An exposed phenylalanine, on a helix it shares with two lysines, stood out at the chosen site on the hydrogenase maturation peptidase HycI from a Thermoplasmatota archaeon. All structures and binding effects described here were computed, and none was measured.

Target, possibly one domain of the protein: MPDKLLLGVGNDIRGDDAVGEAVVREFDSKEWDTIDCGSVPENHITLIEEDLYELVVIVDAAHMELEPGEIRIVPRELLGVFTMSTHALPLSTVMDFLDKKVGEVFLIGIQPKDMSLKEGMTPELKKAKNKMIELLNSGRWRDIPKLKKK

Starting 84-residue minibinder: MKAKFEFFGIEVDFSEVGDNVGEFVANILDSLIEQGFSESERLRYLNVQLMMLELNKDEIDEEVFEELKKELKPYIKELREEMR

A model of the two together, with the target as the first chain:
């Protein structure tokens, strides 16, 4: 049984807002379980049993005032400063809930370029998706820079 | 009392559960149906309420908290299966 869980959050009819879902859909590893949450992570996490996972990583598009395709670990305290994907429930609440169930919870944001209503991601976000998958497979995702205040 | 949570304009006060937890939970579901909530909206509502309950479990008697979880989870599972 994998002790790591990858959650993809986003909306695949909103251009680059699909990136979290795309990472999850294309990432295949024996070390991780994966869930494509779409825009409603709350529908996928409430039945997670305590201590089932040591680690949860959430991938989502995030407006971080960076160049398109940039990838950052987003500290909890910066969620209110930058715009995440639109959700009915704030990701900070989702992460607080997961903190009670698992050992570590990380949010990885990927800077989008175009989130207009259409299917398909920009080339920059397709490259970022592939890089994110590579980092997950190699275990080097922990070396992703943390997002900082300006 | 910090066990009162609103979502979709509907508030639930878990400090008012009383002796019959099953009836309390069933009344939540009946209220959602009476107000015209779809299966999708009911699923999201119940998941949010369960999350808020877990986040604030220190505000609720431990035995009542555990019974609320036991009563809510089957409804959530049923709704997830019906939406497949």
């Amino acid at each position: 049984m994998p002790d790591k869980l990858l959650l993809g959050v986003g909306n695949d009819i909103r251009g680059d807002d699909a990136v979290g879902e795309a990472v999850v859909r294309e990432f295949d590893s024996k070390e991780w379980d994966t869930i494509d949450c779409g825009s409603v992570p709350e529908n996928h996490i409430t039945l997670i049993e305590e201590d089932l996972y040591e680690l949860v990583v959430i991938v989502d598009a995030a407006h971080m005032e960076l160049e398109p395709g940039e990838i950052r670990i987003v500290p909890r305290e910066l969620l209110g400063v930058f715009t995440m994907s639109t959700h009915a429930l704030p990701l900070s609440t989702v992460m607080d809930f997961l903190d009670k169930k698992v050992g570590e919870v990380f949010l990885i944001g990927i800077q989008p370029k175009d989130m207009s209503l259409k299917e398909g991601m920009t080339p920059e976000l397709k490259k970022a998706k592939n890089k994110m998958i590579e980092l997950l497979n190699s275990g080097r995702w922990r070396d992703i820079p943390k997002l900082k205040k300006k | 009392m910090k066990a009162k949570f609103e979502f979709f304009g509907i508030e639930v006060d878990f400090s008012e559960v009383g002796d019959n937890v099953g009836e309390f939970v069933a009344n939540i579901l009946d209220s959602l149906i009476e107000q015209g909530f779809s299966e999708s909206e009911r699923l999201r509502y119940l998941n949010v309420q369960l999350m808020m309950l877990e986040l604030n479990k220190d505000e609720i008697d431990e035995e009542v908290f555990e019974e609320l979880k036991k009563e809510l989870k089957p409804y959530i599972k049923e709704l997830r299966e019906e939406m497949r």

That phenylalanine was target F97, with T93, D96, K100 and K101 nearby. The site also included helical E42 and N43 and loop residues V40, I45, T46, L47, A88 and L89. The binder laid its second helix across this surface, while its third met target L47. Each variant was built from, and compared with, the best design so far, called the incumbent.

## Variant 1: V48->A and K73->Q

The takeaway for V48->A with K73->Q was that predicted binding deteriorated sharply. Binder V48 had rested against target E42 and L89, and binder K73 against target L47. The variant could not be placed reliably. Alanine may have left a gap beside L89, but the two changes were not separated.

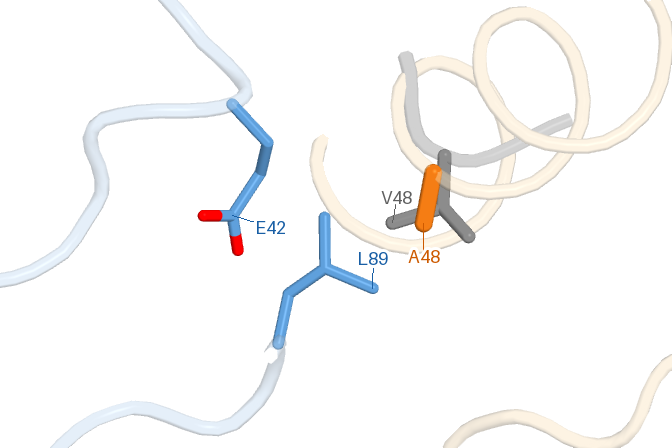
Binder V48->A beside target E42 and L89, with the old side chain gray, the new one orange and target residues blue. Here and below, any dashes link polar atoms that lie close in one sampled model; some don't hold up in repeat predictions, and the text doesn't count them.

## Variant 2: R44->N

With R44->N, predicted binding stayed about level with the incumbent. Binder R44 had touched target V40 and formed a salt bridge with E42. Asparagine instead made hydrogen bonds to target E42 and N43, which apparently compensated for the lost charge pair. The incumbent kept its arginine.

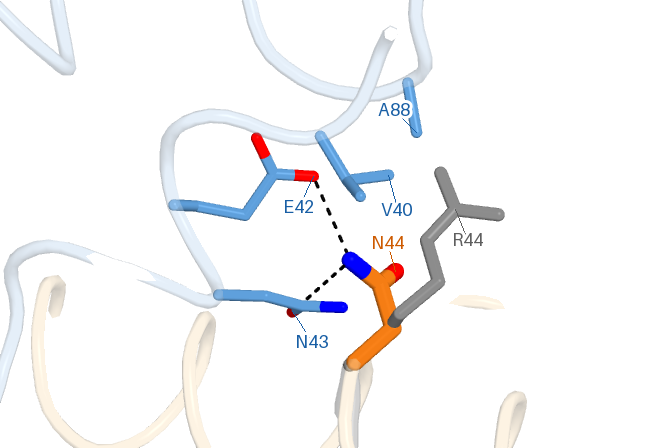
Binder R44->N with target V40, E42, N43 and A88.

## Variant 3: N47->L and M51->L

The N47->L, M51->L mutant had greatly diminished predicted binding. Binder N47 had hydrogen-bonded to target N43 and T46, while binder M51 reached among target E42, I45, T46, L89, T93, V94 and F97. No dependable binding mode emerged. Leucine cannot make asparagine's side-chain hydrogen bonds and is shaped differently from methionine, so either change could have been responsible.

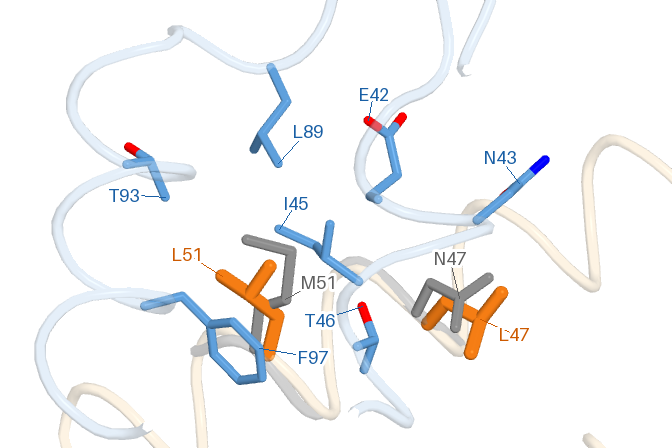
Binder N47->L and M51->L with target E42, N43, I45, T46, L89, T93 and F97.

## Variant 4: I76->F and R80->W

Introduced into the incumbent, I76->F and R80->W produced a large loss in predicted binding. Both original binder residues had leaned on target L47, and the variant's position was uncertain. Two bulky aromatics may have crowded that loop.

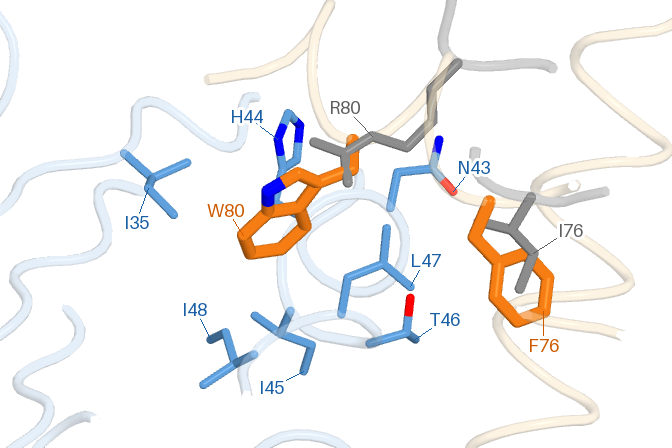
Binder I76->F and R80->W, laid onto the earlier design's pose, near target N43, H44, I45, T46 and L47.

## Variant 5: L55->R

For L55->R, the takeaway was a steep decline in predicted binding. Binder L55 had sat against target D96, F97 and K100; with arginine, no trustworthy complex was obtained. Although arginine might have paired with D96, it presumably made a poor substitute for compact hydrocarbon beside the F97 ring.

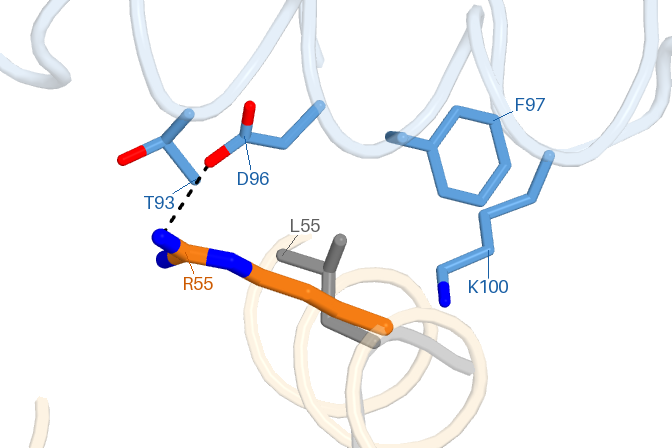
Binder L55->R with target T93, D96, F97 and K100.

## Variant 6: V48->I and L50->R

Relative to the incumbent, V48->I with L50->R worsened predicted binding. Binder I48 kept valine's contact with target L89 but lost E42. Binder L50 had only grazed target T46; arginine made fuller contact but brought positive charge near target K101. Binder L55 also left target F97, and binder K73 left target L47. Repulsion and disturbed packing were both plausible causes.

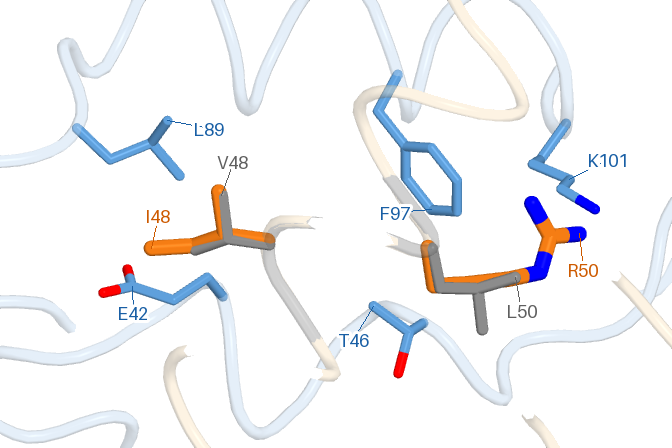
Binder V48->I and L50->R with target E42, T46, L89, F97 and K101.

## Variant 7: L55->Q

The L55->Q mutant showed much weaker predicted binding. Leucine's contacts with target D96, F97 and K100 gave way to an unresolved placement. Since neutral glutamine fared as badly as arginine, charge alone could not explain both results. The likelier reading was that binder position 55 needed a hydrophobic side chain.

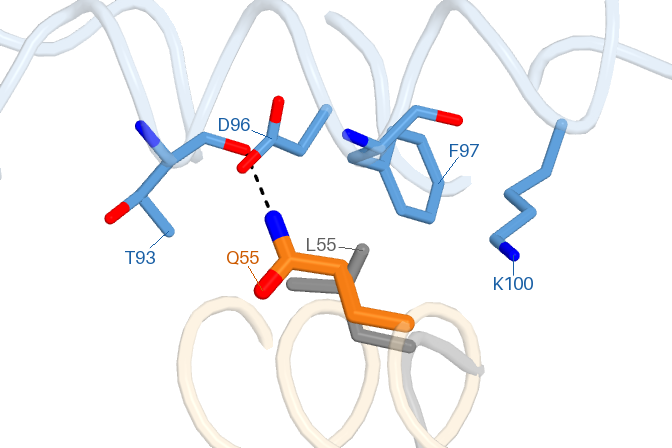
Binder L55->Q with target T93, D96, F97 and K100.

## Variant 8: I76->Q

Putting I76->Q into the incumbent caused a large drop in predicted binding. Binder I76 had met target L47, hydrocarbon against hydrocarbon, and the glutamine variant found no reliable orientation. A polar amide probably covered the leucine poorly, and may also have unsettled the binder's own helix packing.

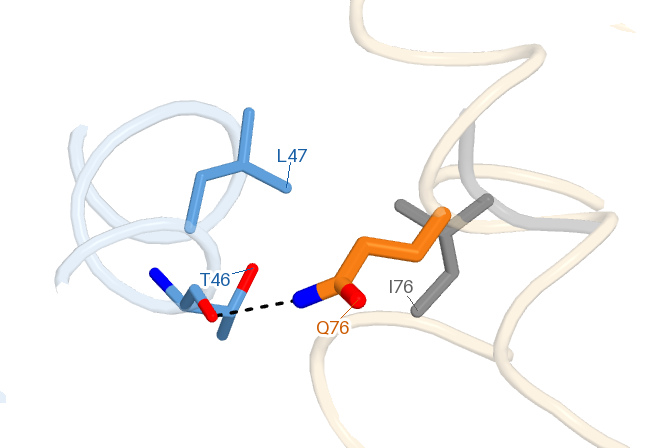
Binder I76->Q with target T46 and L47.

## Variant 9: N47->Y and K73->I

The takeaway for N47->Y with K73->I was that predicted binding held roughly steady. Binder Y47 traded asparagine's hydrogen bonds for one to the backbone of target N43 and extended its reach to target L47, which binder I73 touched as lysine had. Binder L50 gained contact with target T46, but binder M51 lost target T46 and T93, and binder L43 lost target N43. Gains and losses seemed to cancel, and the incumbent stayed.

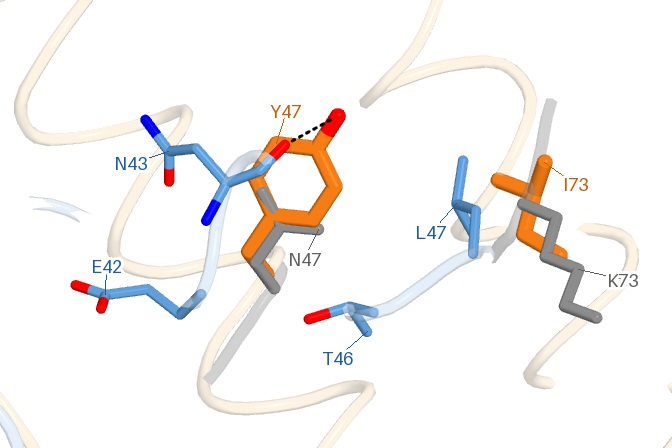
Binder N47->Y and K73->I with target E42, N43, T46 and L47.

## Variant 10: K57->E

With K57->E, predicted binding improved over the incumbent. Binder K57 had made no lasting contact, whereas glutamate formed a salt bridge with target K100. Reversing the charge beside the target's lysines evidently outweighed two side effects: binder L55 lost contact with K100, and binder K73 came near the like-charged target K101. This variant became the incumbent.

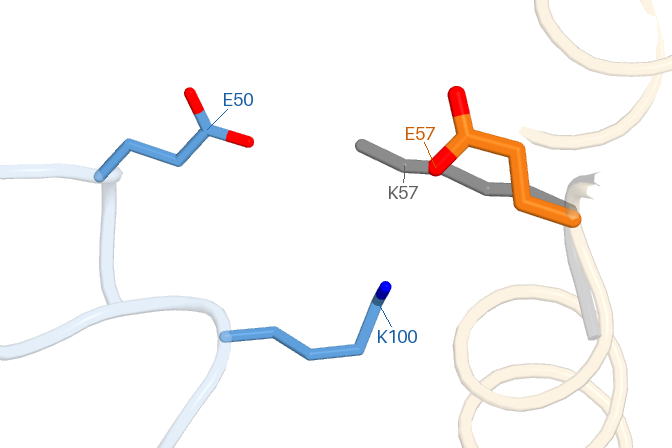
Binder K57->E with target E50 and K100.

## Variant 11: F7->I and K73->S

In the F7->I, K73->S mutant, predicted binding was much reduced. Binder F7, on the first strand, had touched target A88, and binder K73 had touched target L47. Neither smaller replacement held a contact. Binder R80 gained hydrogen bonds to target T46 and the N43 backbone, but the bridge from binder E57 to target K100 disappeared, along with some second-helix packing. Trimming both edges may have let the binder shift.

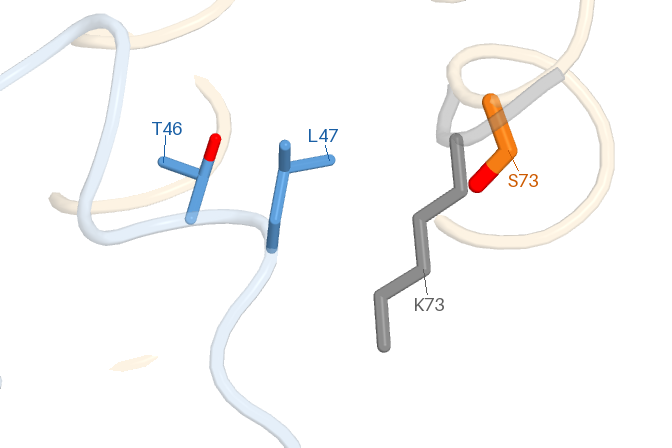
Binder K73->S with target T46 and L47.

## Variant 12: M51->I and K77->R

Introduced together, M51->I and K77->R produced a gain in predicted binding. Binder I51 retained methionine's contacts with target E42, I45, T46, L89 and F97 but gave up T93 and V94. Binder R77 touched target L47 just as lysine had. The contacts did not explain the gain, though the less flexible isoleucine may have cost less to fix in place. Both changes were carried forward.

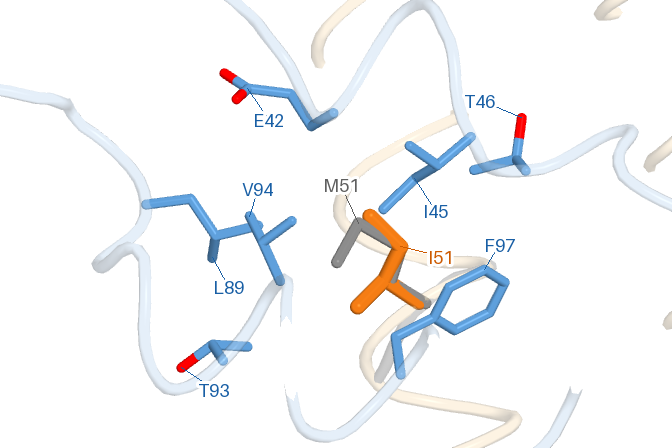
Binder M51->I with target E42, I45, T46, L89, T93, V94 and F97.

## Variant 13: L43->A and L50->A

For L43->A with L50->A, the takeaway was a severe fall in predicted binding. In the incumbent, binder L43 lay against target N43 and binder L50 against target T46. Neither alanine reached the target, and binder K73 lost target L47. Binder R80 again gained hydrogen bonds to target T46 and the N43 backbone, which apparently could not replace the missing packing.

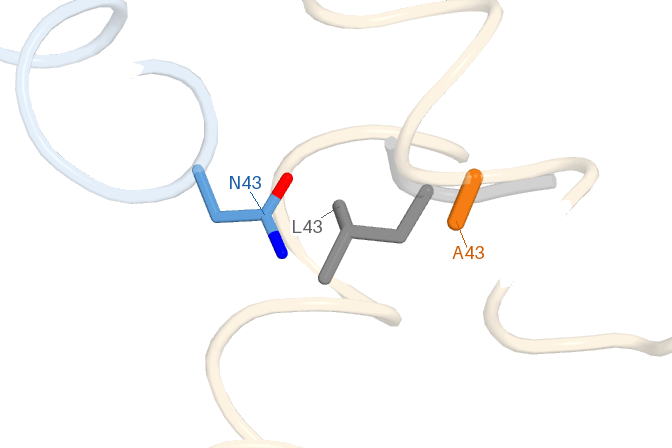
Binder L43->A with target N43.

## Variant 14: F8->Y and R80->T

Against the incumbent, F8->Y with R80->T improved predicted binding. Binder position 8, in a loop, had no persistent target contact before or after, and threonine gave up the contact binder R80 had made with target L47. Nothing new at the interface accounted for the result, so an effect within the binder was possible. Both changes joined the incumbent.

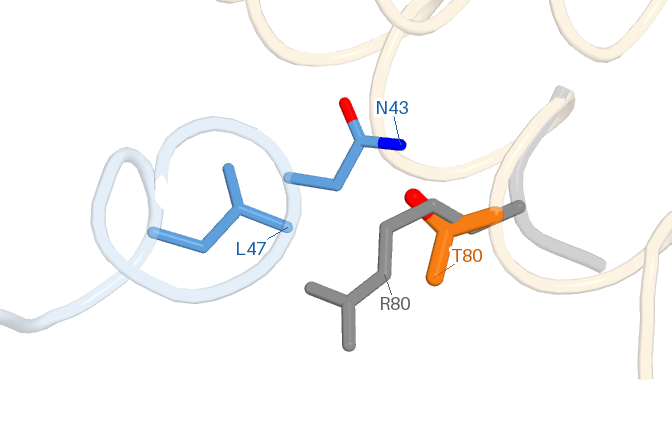
Binder R80->T with target N43 and L47.

## Variant 15: L50->T and E54->L

The L50->T, E54->L mutant had far weaker predicted binding. Threonine lost binder L50's contact with target T46. Binder L54 still touched target F97 but could not reproduce glutamate's salt bridge to K101. The bridge from binder E57 to target K100 also broke, although binder L55 regained contact there. Losing the charge pairs probably mattered, but the change at position 50 could also have contributed.

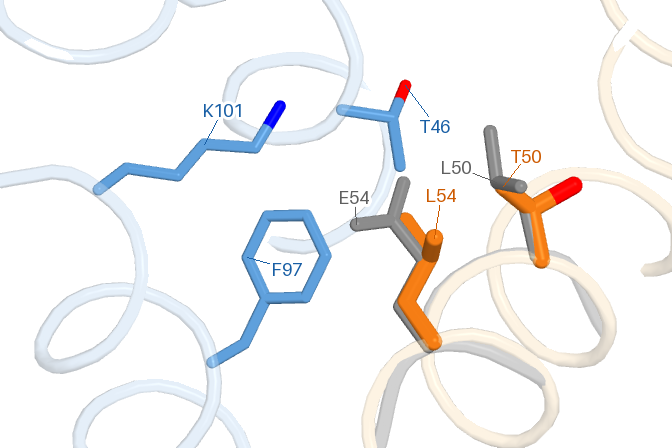
Binder L50->T and E54->L with target T46, F97 and K101.

## Variant 16: K73->L and I76->Y

Adding K73->L and I76->Y to the incumbent brought a large loss in predicted binding. Binder L73 removed the like charge near target K101 but only brushed target L47. Binder Y76 kept isoleucine's contact with that leucine and hydrogen-bonded to the backbone of target N43, while binder R77 lost its hold on L47. As in variant 4, an aromatic at 76 may have been too bulky, though neither was tested alone.

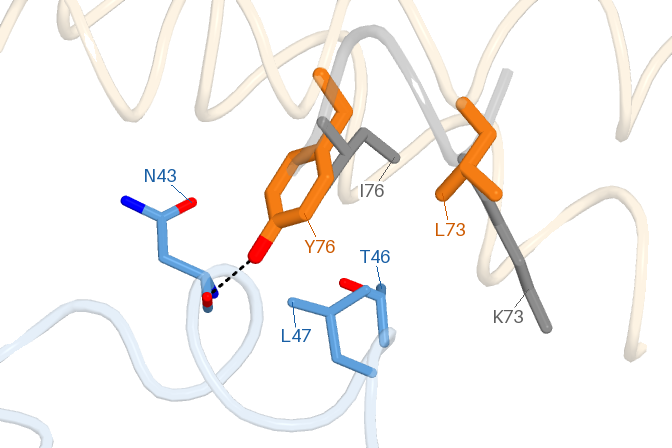
Binder K73->L and I76->Y with target N43, T46 and L47.

## Variant 17: E54->P and K73->L

The takeaway for E54->P with K73->L was that predicted binding deteriorated greatly. Binder P54 touched target F97 and K100, but the salt bridges from binder positions 54 and 57 were gone. Binder L73 made only glancing contact with target T46 and L47. Besides removing a charge, proline may have distorted the second helix.

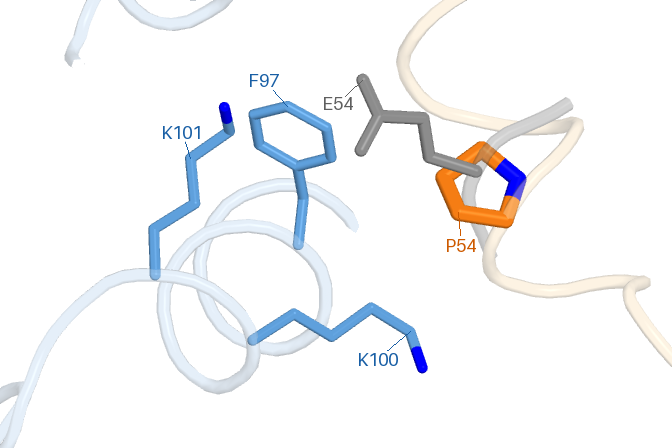
Binder E54->P with target F97, K100 and K101.

## Variant 18: E54->W

With E54->W, predicted binding declined relative to the incumbent. Tryptophan spread across target E50, F97, K100 and K101, but gave up glutamate's salt bridge to K101. This single change suggested that the charge pair was worth more than broader packing, consistent with the leucine and proline variants.

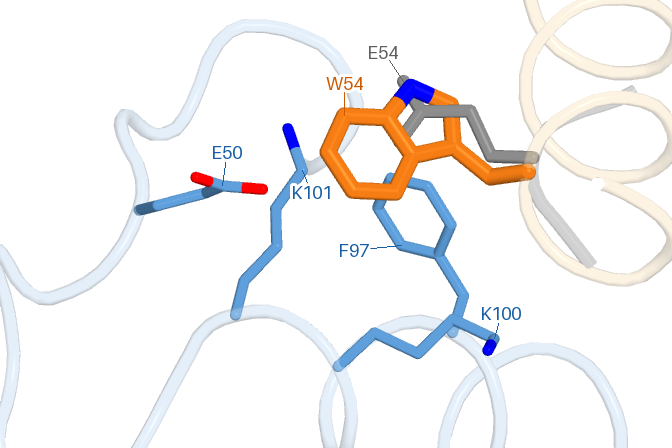
Binder E54->W with target E50, F97, K100 and K101.

## The resulting design

The best design overall was variant 14, carrying F8->Y, M51->I, K57->E, K77->R and R80->T. Its predicted binding was far better than that of the start, and its interface was modelled with confidence.

Final sequence: MKAKFEFYGIEVDFSEVGDNVGEFVANILDSLIEQGFSESERLRYLNVQLIMLELNEDEIDEEVFEELKKELKPYIRELTEEMR

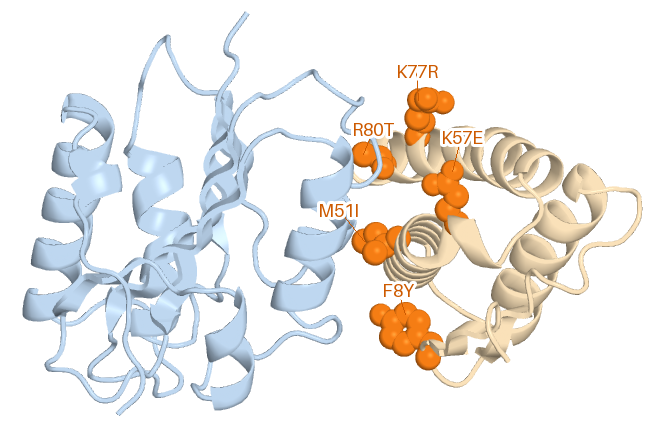
The whole final complex, with the target pale blue, the binder pale orange and side chains that differ from the start as orange spheres.

## What this target wants

The predictions favored hydrophobic side chains around target F97, with acidic ones beside them. Binder I51 covered target I45, L89 and F97, though it arrived together with R77. Binder L55 tolerated neither polar replacement. Binder E54 and E57 paired with target K101 and K100, and single changes supported glutamate at both positions.

At target L47, the predictions favored binder I76, flanked by long side chains at 73 and 77. The contact from binder position 80 was dispensable. Near target E42, N43 and T46, hydrogen-bonding side chains suited binder positions 44 and 47, with some latitude: arginine or asparagine at 44, and asparagine or, alongside I73, tyrosine at 47. Binder F7, L43, V48 and L50 looked worth keeping, although they were only changed in pairs.

The predictions argued most directly against arginine or glutamine at binder position 55, glutamine at 76, and trading the charge at 54 for bulk. Paired changes also cautioned against aromatics at 76, positive charge at 50, proline in the second helix, and shrinking the side chains at the interface's edges.